User: A phenylalanine juts from a loop of my target, the Phage-Barnase-EndoU-ColicinE5/D-RelE like nuclease 2 domain-containing protein. How does a 92-residue minibinder meet it?

Target: MPTPVIFVAKSKFGKKIRLTKNIWFHKILKSHPELGAREEYVEQVKKTLEDPDYIVSGWFGEYLALRFCEIAPRRPKYLCVVYRELNDEGFIITAFFISNLRKLLRRGVLWRKR

Starting design: SEERKEKIRKVAKVLIAIMKKYDYDPEAIRKQILLIGEADEDLFESVRDMWLSFYYRGMKDDDKDDKAIAKSALNLLKADLKEEGVWSEDLQ

This is the structural model for those sequences.
Amino acid sequence: MPTPVIFVAKSKFGKKIRLTKNIWFHKILKSHPELGAREEYVEQVKKTLEDPDYIVSGWFGEYLALRFCEIAPRRPKYLCVVYRELNDEGFIITAFFISNLRKLLRRGVLWRKR
Amino acid sequence: SEERKEKIRKVAKVLIAIMKKYDYDPEAIRKQILLIGEADEDLFESVRDMWLSFYYRGMKDDDKDDKAIAKSALNLLKADLKEEGVWSEDLQ
Repeated sequence: MPTPVIFVAKSKFGKKIRLTKNIWFHKILKSHPELGAREEYVEQVKKTLEDPDYIVSGWFGEYLALRFCEIAPRRPKYLCVVYRELNDEGFIITAFFISNLRKLLRRGVLWRKR
Repeated sequence: SEERKEKIRKVAKVLIAIMKKYDYDPEAIRKQILLIGEADEDLFESVRDMWLSFYYRGMKDDDKDDKAIAKSALNLLKADLKEEGVWSEDLQ
């Protein structure tokens, strides 16, 4: 394994979700470079998986974990972490900041923090 | 590599054709991408992943309906393909 693991998070559904340096730098930051603006954003991705405000389902069975992020660029926003679970593990597909959750929440909420 | 670029062109051509044929309706696009998997699992996975990557980028901060998000996704895909030197007019 040439790329070390940045973290392992336990999803709300009990799975281990792994983030590697390769995925972070070569996939996530390539598509969403604003996530590279602060070192703290990687910890916010972990927190979103472990302590989301909402989880909704995506188009092909992936999950979208959503957590309000006070330190988002320019103004507070939600951080959305898109991940897939397979068997007892999971992996992050992408992550990005989003202000308006209406489109995501109308699909139905799989899990909500009280 | 030229082999990698040609694979990207093939996947993009399939996705763009589906998006246009089904008038950028994400539910219809989803169904057509799933149907690819009945014949070609590798193509399905590639088209699915390309669609998801650009759909979530198109969703960003704007409050758009689903069709507008899909159109934004196409514009972002086109821009990326041009930037990488992979775009050609026969893709659309």

Model: All structures and effects on binding here are computed, not measured. Binder helices 2 and 3 surround that residue, target Phe60, and its neighbour Trp59. Helix 3 continues across the target's strands, while helix 4 reaches target Lys103 and Arg106. This design is the first baseline, the running best on which each step is made.

User: Do E6K and D61K improve binding to the target?

Model: No, they are predicted to be roughly neutral. Binder positions 6, in helix 1, and 61, in helix 3, make no lasting target contact with either charge. Neither change is kept.

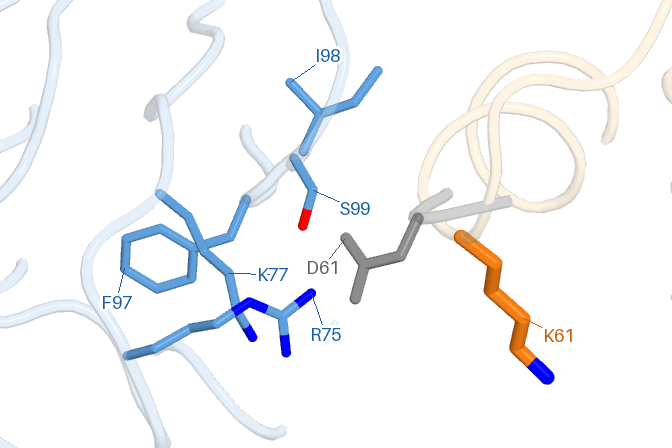
D61K, with the old side chain gray, the new one orange, and target residues including Lys77 and Phe97 blue. Each close-up shows one of several predicted models, with close polar atoms joined by dashes; a bond that most other predictions lack is treated as absent in the text.

User: Are L34I and L52Y deleterious to binding?

Model: Yes, the prediction is worse, so both are dropped. In helix 2, binder Ile34 still rests on target Phe60. In helix 3, Tyr52 hydrogen-bonds to target Glu62 and the Trp59 backbone, but binder Tyr56 trades its own bond to Glu62 for one to Trp59. The two tyrosines may compete, so added hydrogen bonds need not mean a better fit.

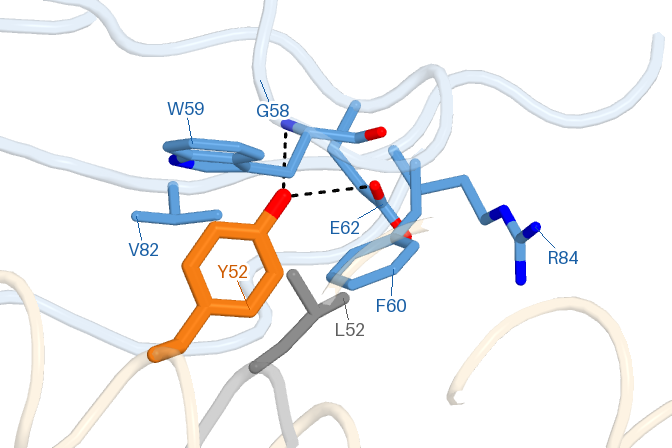
L52Y beside target Trp59, Phe60 and Glu62.

User: Does K60G make the association less stable?

Model: No, computed stability is about the same, and the baseline stays. Binder Lys60, in helix 3, only grazes target Ile98 in this design, and glycine makes similarly faint contacts, so there may be little to lose.

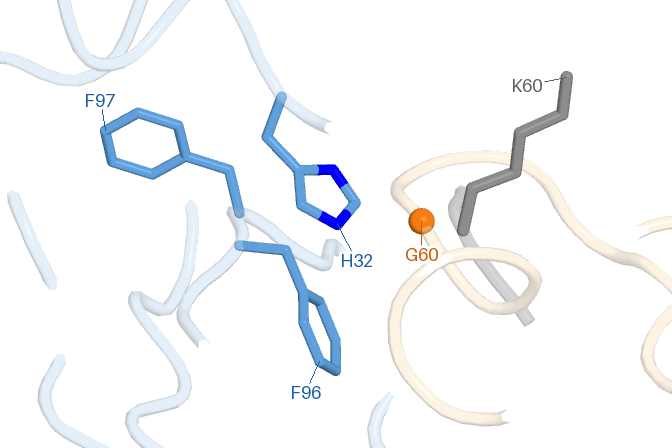
K60G near target His32, Phe96 and Phe97.

User: Do L34E, F44L and R48P improve binding?

Model: No, they make predicted binding worse and are discarded. All three binder positions lose contact with target Phe60. Glutamate is a poor match for a nonpolar ring, leucine has less reach than phenylalanine, and proline may distort helix 3, but their effects cannot be separated.

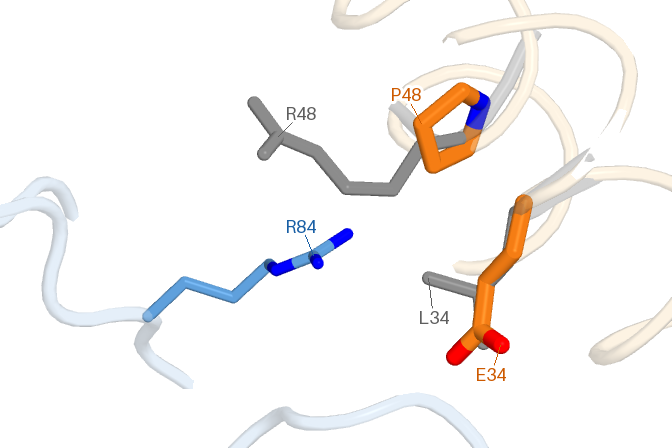
R48P and L34E with target Arg84, the old binder laid onto the new pose.

User: Are R48F and Y55D deleterious?

Model: Yes, severely so in the prediction, and the baseline stays. Binder Arg48 and Tyr55 lie against target Phe60 and Trp59 respectively, whereas the variant cannot be placed reliably. A carboxylate facing the tryptophan ring is a plausible cost, though Phe48 may contribute.

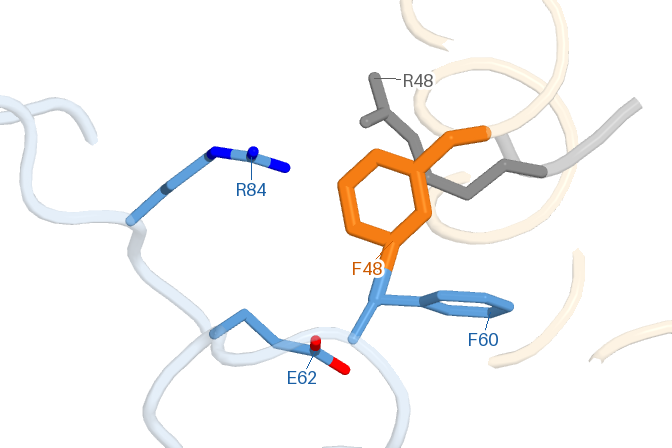
R48F with target Phe60, Glu62 and Arg84.

User: Does R48V make the association less stable?

Model: No, modelled stability is about the same, so arginine stays. Valine keeps the contact with target Phe60 and removes a positive charge near target Arg84, while binder Arg57 leaves target His32. Nonpolar contact seems to be enough at binder position 48.

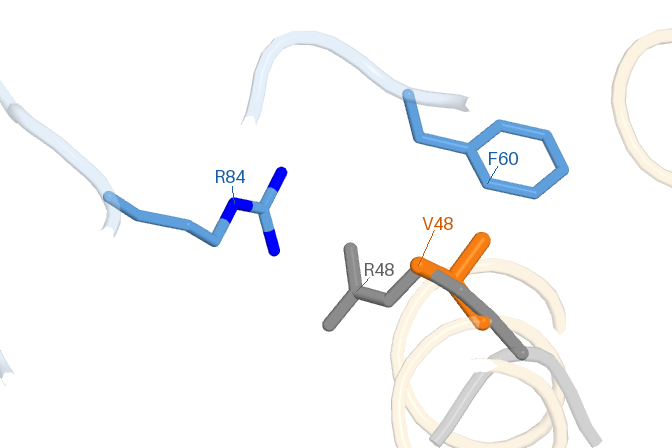
R48V beside target Phe60 and Arg84.

User: Does D61K alone improve binding?

Model: No, it is expected to be roughly neutral and is not kept. As before, neither side chain settles against the target.

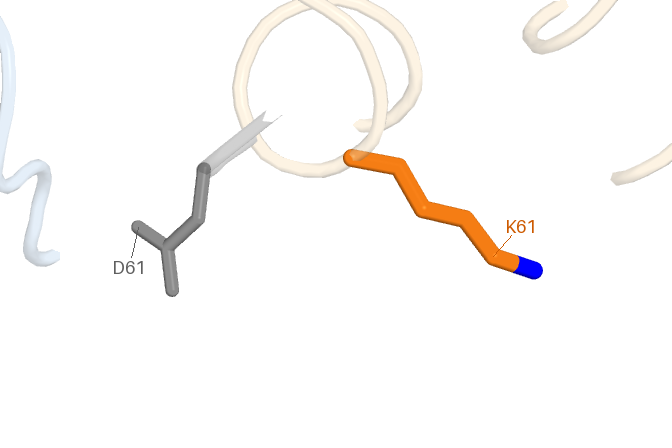
D61K, the old binder laid onto the new pose, with no target residue close enough to draw.

User: Is M59A deleterious?

Model: Yes, it is predicted to be, so methionine stays. Binder Met59 reaches from helix 3 to target Ile98 and Leu104, while alanine only brushes Ile98. This hydrophobic patch probably needs a longer side chain to cover it.

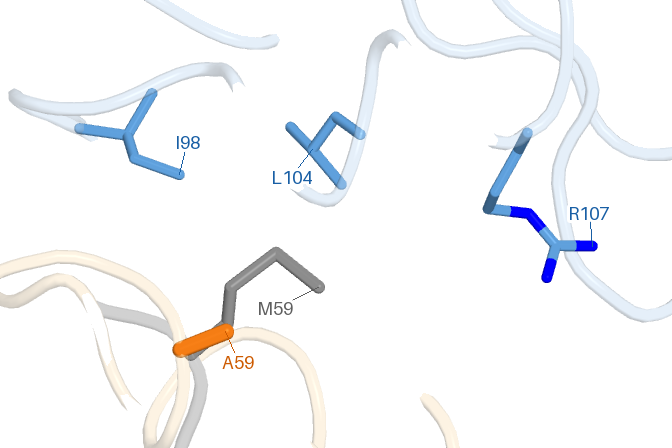
M59A with target Ile98, Leu104 and Arg107.

User: Do F44Y, Y55L and K64G make the association less stable?

Model: No, the computed association becomes more stable, and all three enter the baseline. Binder Tyr44 still meets target Phe60, and binder Leu55 still meets target Trp59. In the binder's loop, Gly64 keeps the hydrogen bond to target Lys103, which uses the binder's backbone and needs no side chain. These unchanged contacts do not explain the gain.

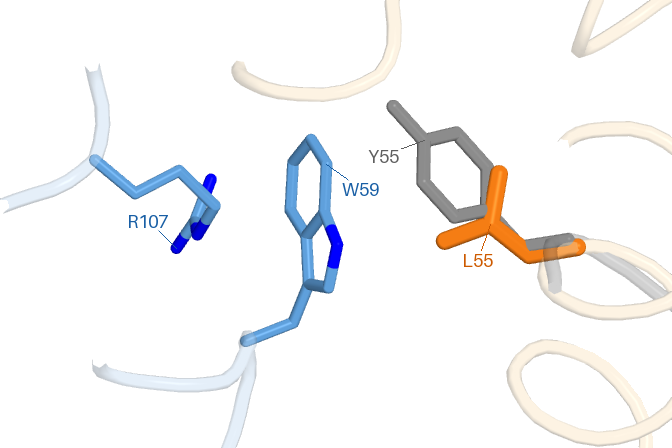
Y55L beside target Trp59 and Arg107.

User: Does Y44N improve on that baseline?

Model: No, it makes predicted binding worse, and tyrosine stays. Asparagine loses the contact with target Phe60, probably because it is too short and polar to replace a ring. A new salt bridge from binder Lys60 to target Glu34 does not compensate.

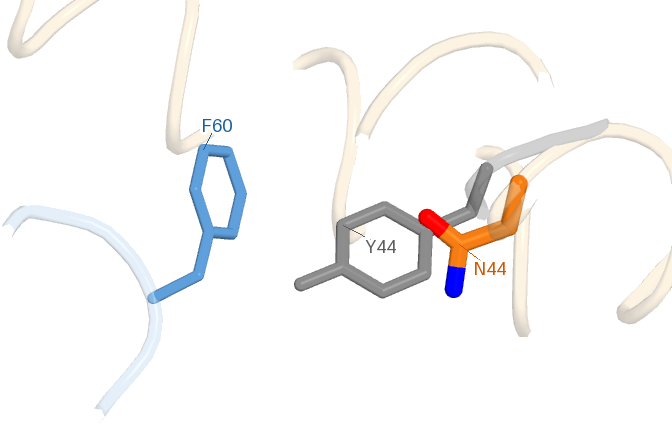
Y44N with target Phe60.

User: Are L52F and L55M deleterious?

Model: Yes, predicted binding is far worse, so both leucines stay. Binder Phe52 still touches target Phe60 and Glu62, and binder Met55 still touches target Trp59, leaving the drop unexplained by contacts. Together with the L52Y step, it hints that binder position 52 has little room for a ring, though neither change is seen alone.

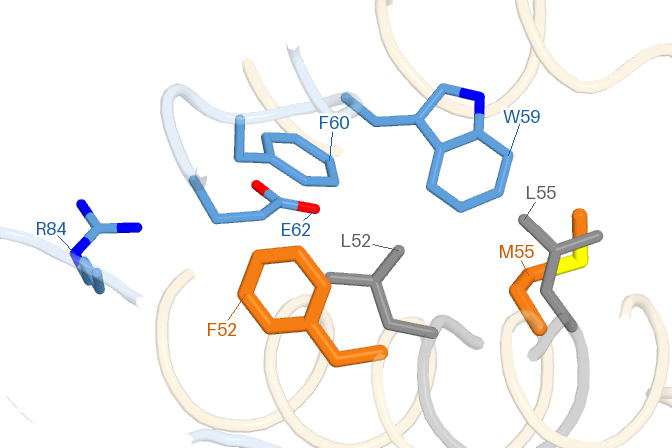
L52F and L55M beside target Trp59, Phe60 and Glu62.

User: Do R30K and K60Y make the association less stable?

Model: Yes, much less stable in the model, and neither is kept. In helix 2, binder Lys30 retains arginine's contacts with target Trp59 and Phe60, including the bond to the Trp59 backbone. Binder Tyr60 lies against target His32 and Phe96 but lacks the hydrogen bond to His32 that lysine makes in this baseline. That loss may matter, but either change could be responsible.

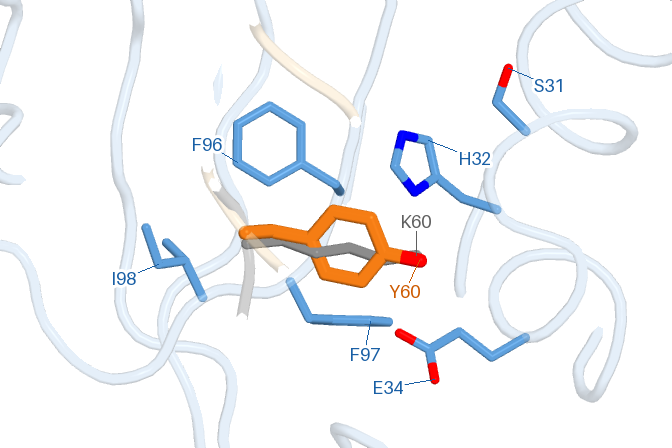
K60Y among target His32, Glu34 and Phe96.

User: Do G58A and I69L improve binding?

Model: Yes, predicted binding improves, and both join the baseline. Binder Ala58, like glycine, has no stable target contact, and Leu69 in helix 4 touches target Lys103 more lightly than isoleucine does. Elsewhere, binder Lys60 exchanges its bond to target His32 for a salt bridge with target Glu34, and binder Asp62 pairs with target Lys103. Alanine may steady helix 3, though its share of the gain is unknown.

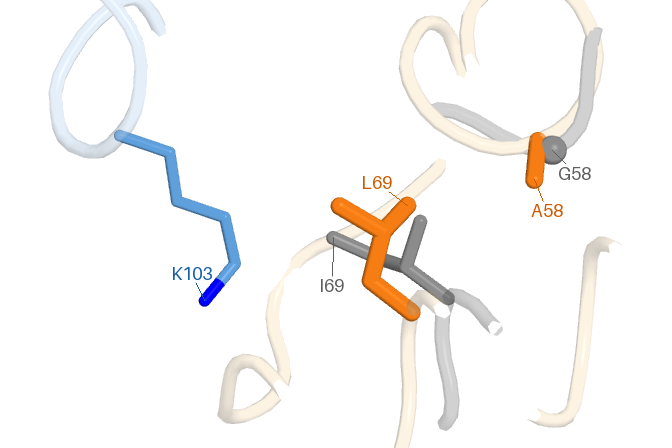
I69L and G58A with target Lys103.

User: Are L52P and L55F deleterious?

Model: Yes, strongly so by computation, and both are dropped. Binder Pro52 keeps target Phe60 but loses Glu62, while binder Phe55 touches Phe60 as well as Trp59. Meanwhile, binder Ile33, Leu34 and Tyr44 all come away from Phe60. Proline in mid-helix may bend helix 3 and open the pocket around that ring.

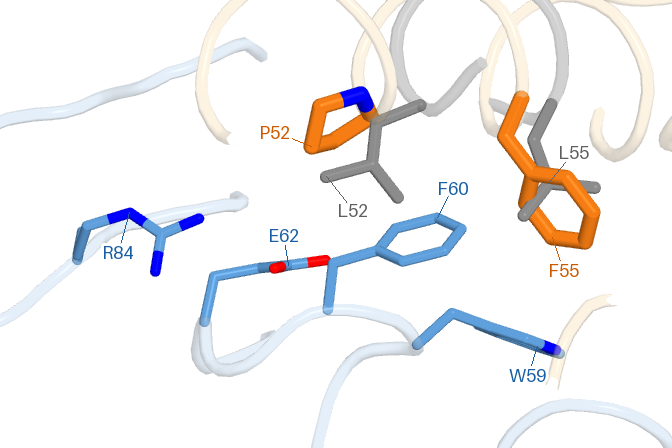
L52P and L55F beside target Trp59, Phe60 and Glu62.

User: Do D62T, D65M and D66S make the association less stable?

Model: Yes, it is predicted to be far less stable, so the aspartates stay. In the binder's loop, Thr62 replaces a salt bridge to target Lys103 with packing against Lys103 and Leu104, and position 65 moves from grazing Lys103 to touching target Trp59. Binder Ser66 loses the bridges to target Lys103 and Arg106, and binder Gly64 loses its backbone bond. This basic target helix seems to prefer acidic partners.

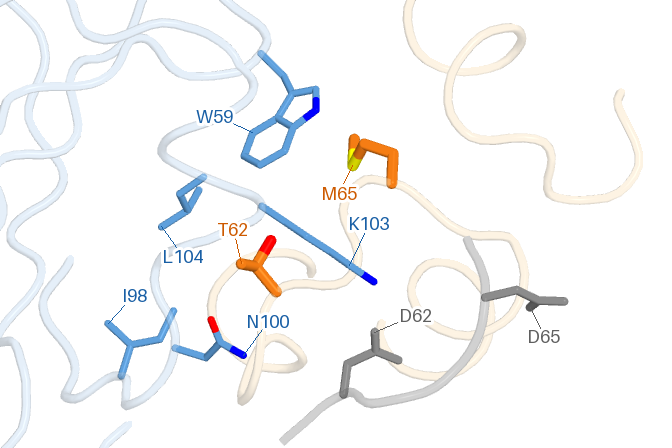
D62T and D65M with target Trp59, Lys103 and Leu104, the old binder laid onto the new pose.

User: Does K60F improve binding?

Model: No, modelled binding is worse, and lysine stays. The new ring gives up the salt bridge to target Glu34 and the packing against Phe96, only skimming target Phe97 and Ile98. Binder Asp62 also loses its bridge. Since glycine is tolerated in the starting design, the cost may come from bulk, or from contacts that lysine has gained since.

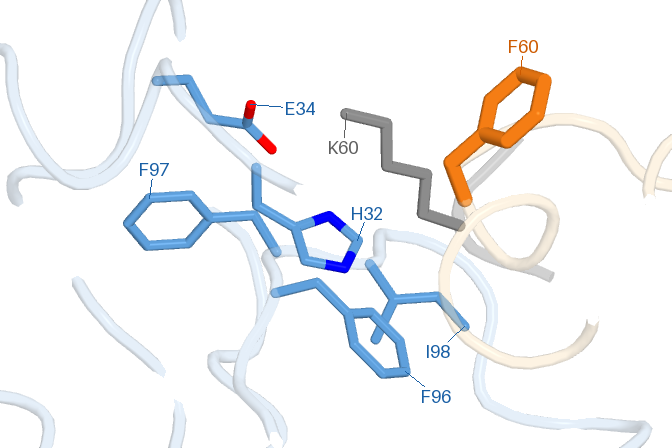
K60F near target Glu34, Phe96, Phe97 and Ile98.

User: Are Y56H, M59V and D62G deleterious?

Model: Yes, the predicted loss is large, and none is kept. In the baseline, binder Tyr56 sits against target Trp59, Leu64, Val82, Thr94 and Phe96 and hydrogen-bonds to Glu62. Binder Met59 covers target Trp59 and Leu104, and binder Asp62 pairs with target Lys103. The variant has no dependable placement, perhaps because smaller side chains undo several anchors at once.

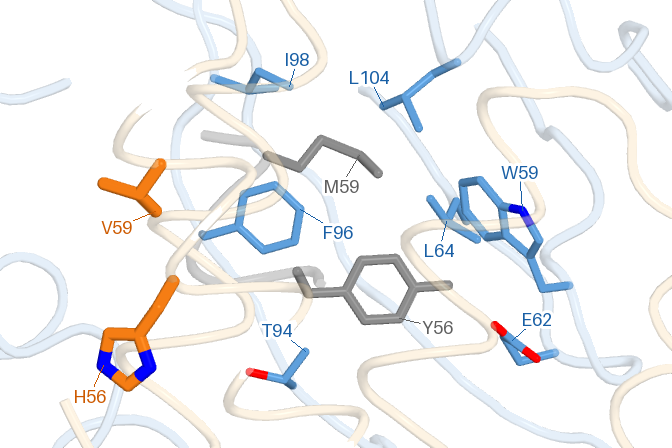
Y56H and M59V with target Trp59, Phe96 and Leu104, the variant laid onto the earlier design's pose.

User: Do Y56I, K60W and D62K make the association less stable?

Model: Yes, computed stability falls sharply, and the baseline stays. The binder's position is again uncertain, so new contacts cannot be read. Likely costs include the lost ring at binder position 56, the lost partner for target Glu34, and a positive charge facing target Lys103.

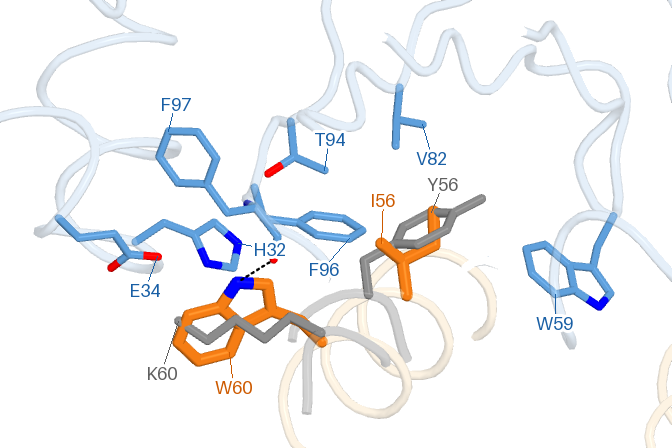
Y56I and K60W with target Glu34, Trp59, Val82 and Phe96.

User: Does Y56F improve binding?

Model: Yes, it is predicted to, and it enters the baseline. Binder Phe56 keeps the contacts with target Trp59, Val82, Thr94 and Phe96, while losing Leu64 and the hydrogen bond to Glu62. Binder Lys60 regains target His32, and binder Asp66 loses its bridge to target Lys103. This largely nonpolar pocket may suit a plain ring because burying a hydroxyl can cost more than its hydrogen bond repays.

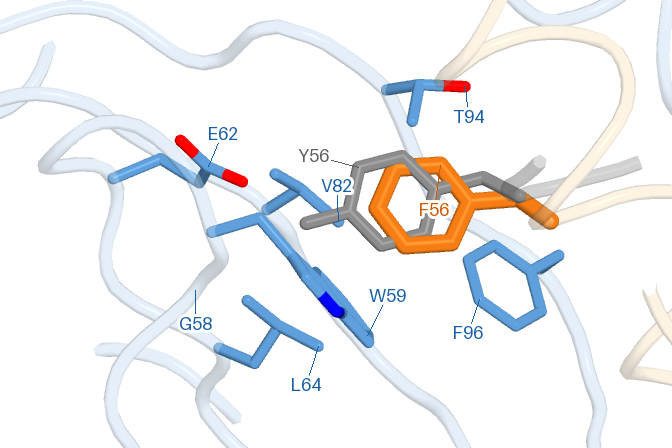
Y56F among target Trp59, Glu62, Val82, Thr94 and Phe96.

User: Which design is best overall?

Model: The one carrying F44Y, Y55L, Y56F, G58A, K64G and I69L. It is predicted to bind far better than the start, with a confidently modelled interface.

Final design: SEERKEKIRKVAKVLIAIMKKYDYDPEAIRKQILLIGEADEDLYESVRDMWLSFLFRAMKDDDGDDKALAKSALNLLKADLKEEGVWSEDLQ

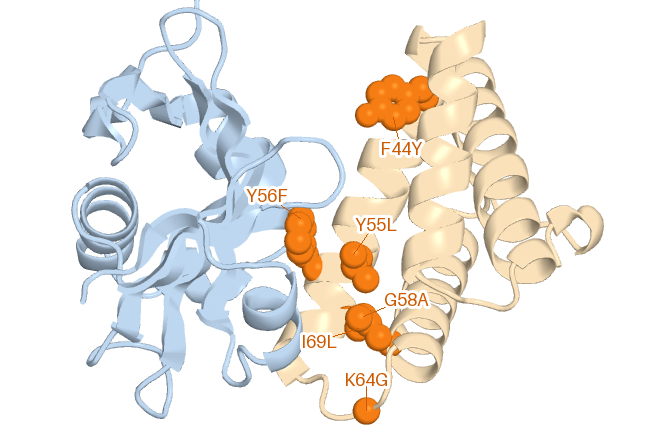
The final complex, target pale blue and binder pale orange, with side chains that differ from the start as orange spheres.

User: What does this target want from a binder?

Model: The predictions favor a nonpolar pocket around target Phe60, built from binder Arg30, Ile33, Leu34, Tyr44, Arg48, Trp51 and Leu52. On the binder, position 44 does best with a ring, 52 with leucine, and 48 accepts valine. Target Trp59 takes a backbone hydrogen bond from binder Arg30 and packing from Leu55. Binder position 56 favors phenylalanine against the target's strands, and 59 a long hydrophobic side chain.

Around that core, the predictions favor complementary charges: binder Lys60 for target Glu34, and binder Asp62 and Asp66 for target Lys103 and Arg106. They disfavor small side chains at binder positions 44 and 59 and a ring at 60. On the weaker evidence of combined changes, they also disfavor proline in helix 3, rings at 52, acids facing the target's aromatic loop, and removal of the acids facing its basic helix.